Side-chain substitutions in a minibinder against a ricin B lectin domain

The target is a ricin B lectin domain-containing protein from Hypocreomycetidae.

Target sequence: MAKELGYRDDPSASSSTATYLASPPTYNSAPPDYEELSSRTVTVRKSVLCPDATFIIQHRDTGRIVTLVDGELRLCEGYSSRGGFHWQCVTKDRWLGFRNAVSGTYIGHNDKKKFIANVRHHQSNEHFLERLNQKGSYEVLVKHGNDLRSMAIGSDGTSLVETKDEGDLWDFIKV

Starting binder sequence: MLSKLESYSKLVKAMMLLFEEDEELHEKIAKKLGFEIDFEKSVKVFKEFGVKLYLENGKAKIEIQ

Predicted structure:
Amino acid sequence: MAKELGYRDDPSASSSTATYLASPPTYNSAPPDYEELSSRTVTVRKSVLCPDATFIIQHRDTGRIVTLVDGELRLCEGYSSRGGFHWQCVTKDRWLGFRNAVSGTYIGHNDKKKFIANVRHHQSNEHFLERLNQKGSYEVLVKHGNDLRSMAIGSDGTSLVETKDEGDLWDFIKV
Amino acid sequence: MLSKLESYSKLVKAMMLLFEEDEELHEKIAKKLGFEIDFEKSVKVFKEFGVKLYLENGKAKIEIQ
Repeated sequence: MAKELGYRDDPSASSSTATYLASPPTYNSAPPDYEELSSRTVTVRKSVLCPDATFIIQHRDTGRIVTLVDGELRLCEGYSSRGGFHWQCVTKDRWLGFRNAVSGTYIGHNDKKKFIANVRHHQSNEHFLERLNQKGSYEVLVKHGNDLRSMAIGSDGTSLVETKDEGDLWDFIKV
Repeated sequence: MLSKLESYSKLVKAMMLLFEEDEELHEKIAKKLGFEIDFEKSVKVFKEFGVKLYLENGKAKIEIQ
């Protein structure tokens, strides 16, 4: 894989156009320094969400990280040594999906209005859109029939729940 | 012996390489791993599916055999 990634495009697919491919996918020789990224008080580098790249998904207001711990999707303080927190952003039929880089399971929602990550398909319950806000953070929206529902932190501070109201903001940190 | 975060990080790299090489094989290995995130434990699972997982200069590498 040499110095890039870009098996589908030229090495630096970076362009001045902000589209699904606003940042070129690049493969560094090592992941970011996770200790530097684990503190919610430290300024965190955030990226433009784009397909075919892998991200850490951080809740903006708390700094907590979307993590899959033994099959359970939850928000963790910092980079947990007990779970997987790398999410590949994929696209199918213009819907985004977030597949765990290790387990291969997709973030989706269930009929209890909670987010889970225990299926290996990207179907209606795992179909997402994003909406960029003025601060460079994203609303994350899951397909719910013919509607969209927002992803938000649950009242326990560790679960992810869907809401009809305005959801929370999320930062995507490219790895 | 790798720390837990280092172990996870190298397993992520290995699984990303595997996905690029063979998506079907990636799915089979991921199913067998379940939610395991330990690199050294994963080496044995990769081997069961004919994939050598190793470190070269601290970087995860795979060879499909």

All structures and effects on binding here are computed predictions, presumably reasonable guesses but not measurements.

What does L11Y, in the binder's first helix, do to the starting design?

Result: The modelled interface deteriorates. Tyrosine rests against target V102, which leucine only grazes, but binder L5 leaves target F85 and binder Y8 loses a hydrogen bond to target H86. The larger ring may shift the helix. The starting design remains the current lead.

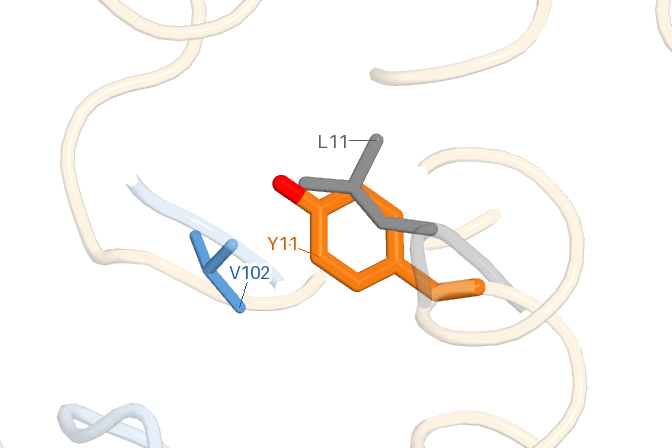
L11Y beside target V102, with the old side chain gray, the new one orange and the target blue. Each close-up shows one of several predicted models, with close polar atoms joined by dashes; the text goes by what most predictions agree on, which may be fewer bonds.

What if E20A shortens a glutamate in the same helix?

Result: The modelled interface deteriorates sharply. Binder E20 has no stable target contact, yet the variant cannot be reliably placed. Direct contacts do not explain this.

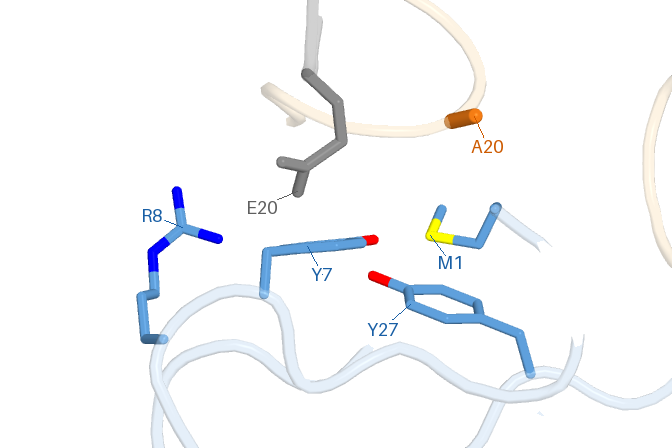
E20A overlaid on the lead's pose, with target M1, Y7, R8 and Y27.

How does M15R, also in the first helix, fare?

Result: The modelled interface deteriorates greatly. Methionine lies against target V102, whereas arginine leaves the docking uncertain. A charge probably suits this nonpolar contact poorly.

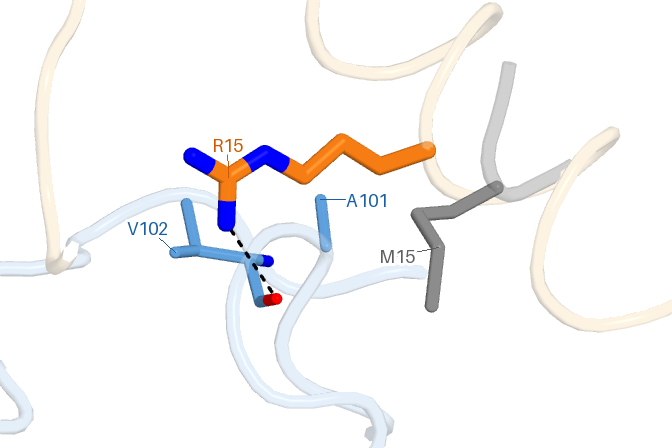
M15R with target A101 and V102.

What happens with a leucine at binder position 20, E20L?

Result: A large deterioration follows, with no dependable binding mode. Like alanine, leucine favors helices, so the missing charge may matter more than helix formation.

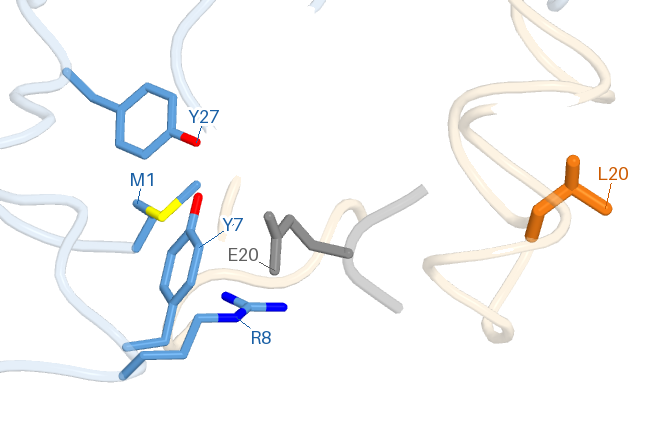
E20L superimposed on the lead's pose, with target M1, Y7, R8 and Y27.

What does I37Q do in the binder's loop?

Result: The modelled interface deteriorates. Isoleucine nestles against target S81, R82 and G83, while the glutamine variant has no clear placement. This target loop seems to prefer a branched, nonpolar partner.

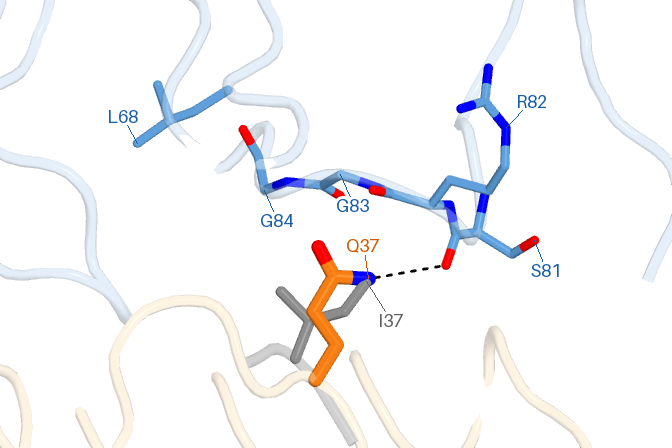
I37Q with target L68, S81, R82, G83 and G84.

And A30N, in the binder's second helix?

Result: The modelled interface deteriorates markedly. Alanine sits against target S103, and asparagine makes the docking unreliable, perhaps because there is little room.

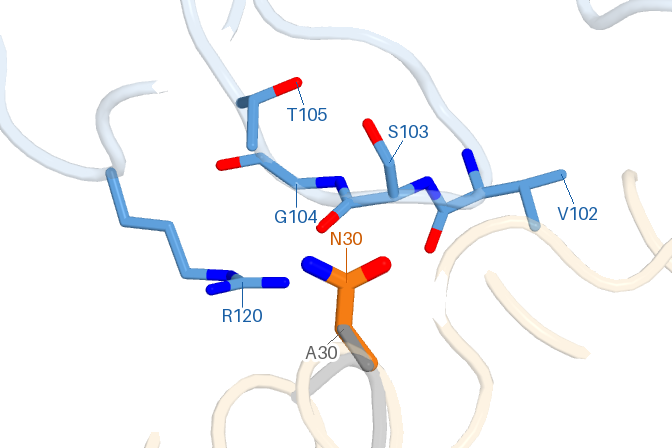
A30N overlaid on the lead's pose, with target V102, S103 and G104.

What comes of pairing F19Y with A30L?

Result: The modelled interface deteriorates severely. In the current lead, binder F19 meets target R99 and binder A30 meets target S103; with both enlarged, no convincing arrangement emerges. Crowding is plausible, but neither substitution can be singled out.

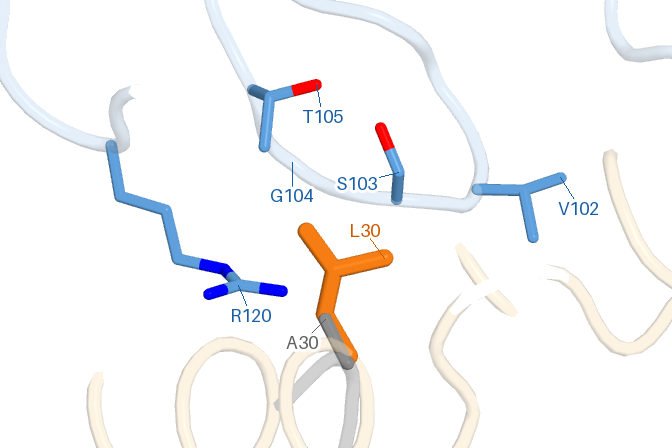
A30L laid onto the lead's pose, with target V102, S103 and G104.

How do S3T and K9's introduction by S9K, near the binder's amino terminus, affect the model?

Result: The modelled interface improves greatly, and this variant becomes the current lead. Binder position 3 makes no lasting contact either way. Binder S9 only brushes target P31 and Y34, whereas lysine lies against Y34, its long hydrocarbon stem plausibly suiting the ring. Elsewhere, binder M16 gains contact with target A101 and binder H26 hydrogen-bonds to the target V102 backbone, while binder L5 leaves target F85. S9K looks the likelier contributor but is not tested alone.

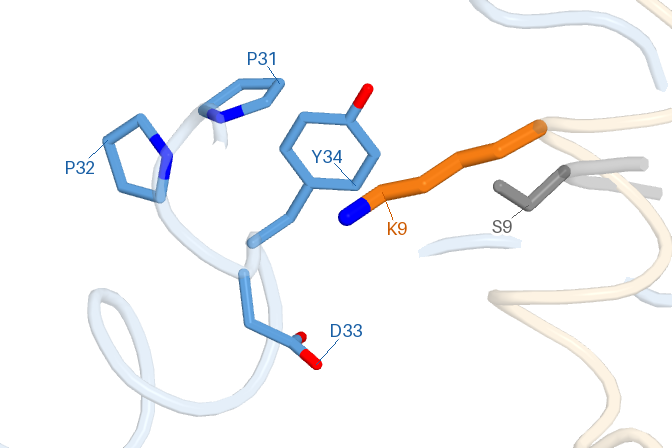
S9K with target P31, P32, D33 and Y34.

What if K4M and K13V replace two lysines in the first helix?

Result: The modelled interface deteriorates steeply, and the binder's placement becomes uncertain. Neither lysine consistently touches the target in the current lead, so the contacts offer no explanation.

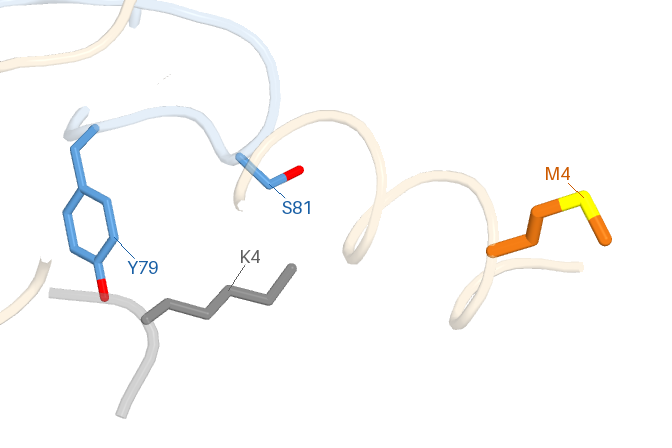
K4M overlaid on the lead's pose, with target Y79 and S81.

What about two tyrosines, M16Y in the first helix and F35Y in the loop?

Result: The modelled interface deteriorates greatly. Binder position 16 trades its contact with target A101 for glancing ones with D52, T54 and Q88. Binder position 35 keeps target D70 and G71 but exchanges R82 for L68 and S103. Binder L5 reaches target Y79, while binder H26 loses its bond to the target V102 backbone. Either substitution may be pushing the binder out of position.

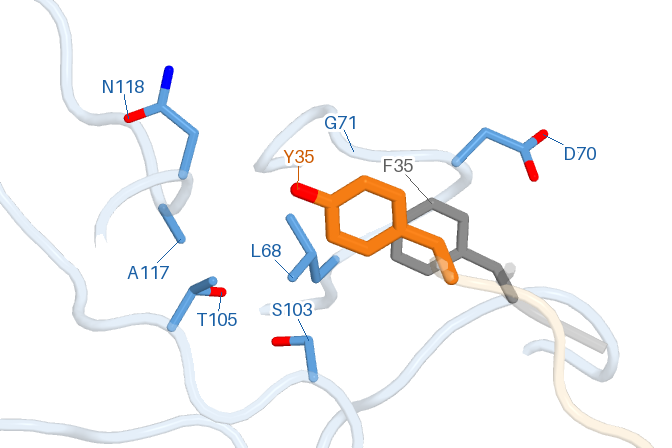
F35Y with target L68, D70, G71 and S103.

How does the model respond to a negative charge from L11E?

Result: The interface deteriorates sharply, with no trustworthy docking. Binder L11 has no persistent target contact in the current lead. Since tyrosine also does worse here, leucine may help support the binder's own fold.

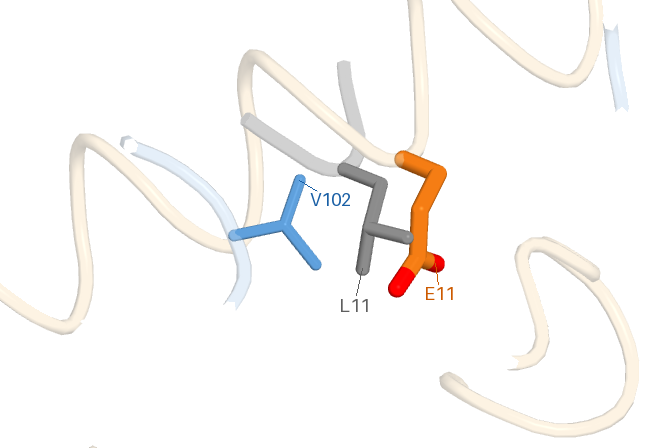
L11E with target V102.

What happens when Y8L and K9Y are made together?

Result: The modelled interface deteriorates severely and loses its defined arrangement. In the current lead, binder Y8 lies along target G84, F85 and H86 and hydrogen-bonds to the backbone of the latter two, which a leucine side chain cannot do. Binder K9, the partner of target Y34, is replaced too, so either loss could be responsible.

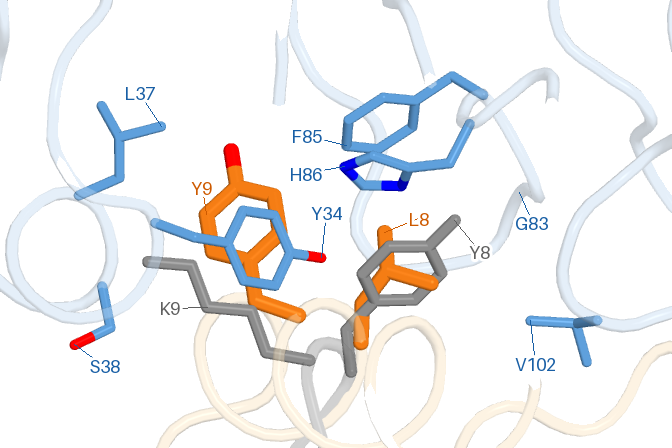
Y8L and K9Y with target Y34, G83, F85 and H86.

What does an aromatic ring from E20Y do?

Result: The modelled interface deteriorates heavily, leaving the docking unresolved. Alanine, leucine and tyrosine all remove the negative charge, suggesting an indirect role for binder E20, which still lacks a stable target partner.

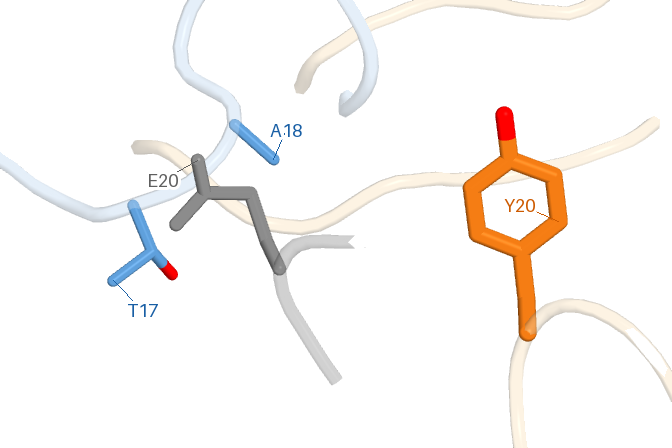
E20Y superimposed on the lead's pose, with target T17 and A18.

How do V12L and L17G fare in the first helix?

Result: The deterioration is large, and the model finds no reliable placement. Binder V12 touches target H86 in the current lead, while binder L17 has no regular target contact. Leucine might crowd the interface, or glycine might loosen the helix.

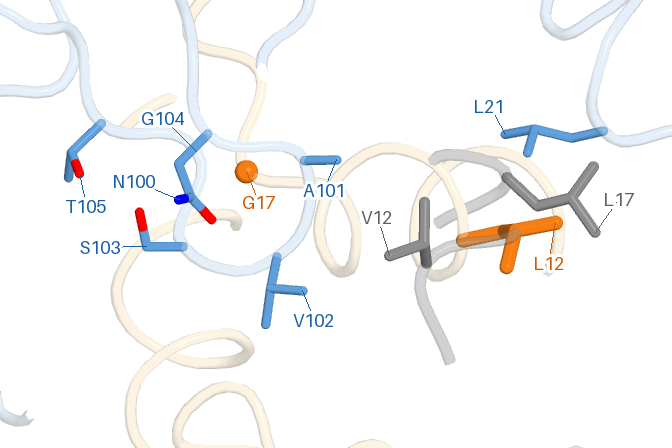
V12L and L17G overlaid on the lead's pose, with target L21, A101, V102 and S103.

What follows from K59N, in the binder's second strand?

Result: The modelled interface improves, and K59N joins S3T and S9K in the current lead. Neither lysine nor asparagine holds a target contact here, so the gain has no evident cause at the interface.

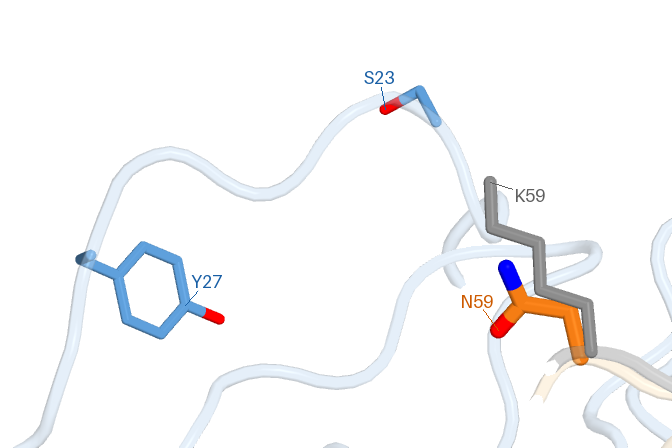
K59N with target S23 and Y27.

What if F35D swaps the loop's aromatic ring for an acid?

Result: The modelled interface improves, and F35D is carried forward. Phenylalanine leans on target D70 and G71. Aspartate instead fits against target V69, R82 and G83, forming a salt bridge with R82, a hydrogen bond to the D70 backbone and a backbone-to-backbone hydrogen bond with G83. These bonds apparently outweigh repulsion from the nearby negative charge of target D70.

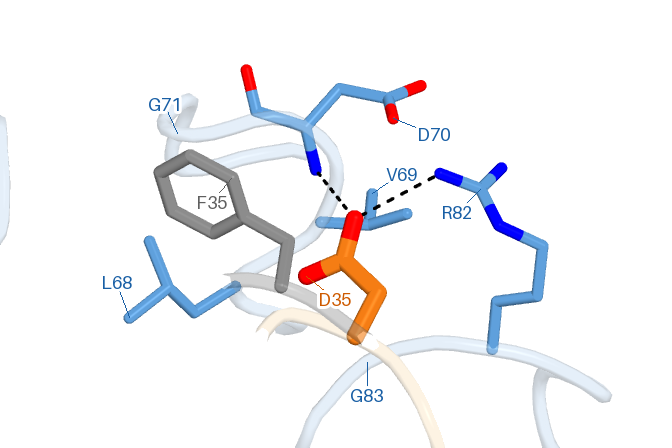
F35D with target V69, D70, G71, R82 and G83.

What do two further acids, F19E and H26D, bring?

Result: The modelled interface deteriorates greatly, with no credible docking. In the current lead, binder F19 rests on target R99, and binder H26 hydrogen-bonds to target R120 and the V102 backbone. Acids can pair with arginines, but here they may lack the shape or hydrogen-bond donor needed. Their separate effects are unknown.

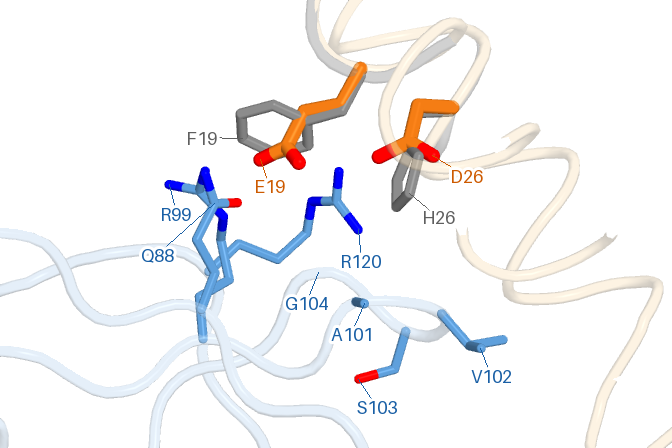
H26D and F19E laid onto the lead's pose, with target R99, V102 and R120.

The best design overall carries S3T, S9K, F35D and K59N. Its interface is confidently predicted and greatly improved over the start.

Final binder sequence: MLTKLESYKKLVKAMMLLFEEDEELHEKIAKKLGDEIDFEKSVKVFKEFGVKLYLENGNAKIEIQ

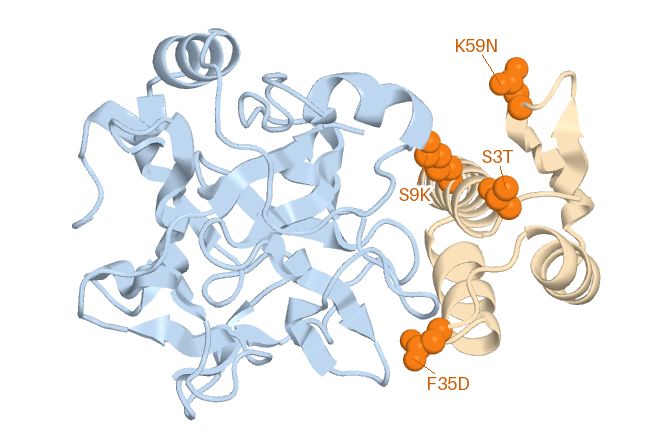
The final complex, with the target pale blue, the binder pale orange and side chains that differ from the start as orange spheres.

What does this target want from a binder? Along the first helix, the predictions favor a tyrosine at position 8, bonded to the backbone of target F85 and H86, followed by a nonpolar face: binder V12 on target H86 and A101, binder M15 and M16 on target V102 and A101, and binder F19 on target R99. Binder L5 adds contact with target Y79. Lysine at binder position 9 is favored together with threonine at 3, although its contact with target Y34 does not persist in the final model.

In the second helix, the favored design keeps a small A30 against target S103, with H26 and E27 engaging target R120 by a hydrogen bond and a salt bridge. In the binder's loop, the predictions favor aspartate at 35 to pair with target R82, and nonpolar isoleucine at 37 against target S81 to G83.

They disfavor arginine at binder position 15, glutamine at 37 and the larger residues tried at 30, and acids near target arginines are no guarantee of a gain. They also favor keeping binder L11 and E20 and having asparagine at 59, although none has a lasting target contact.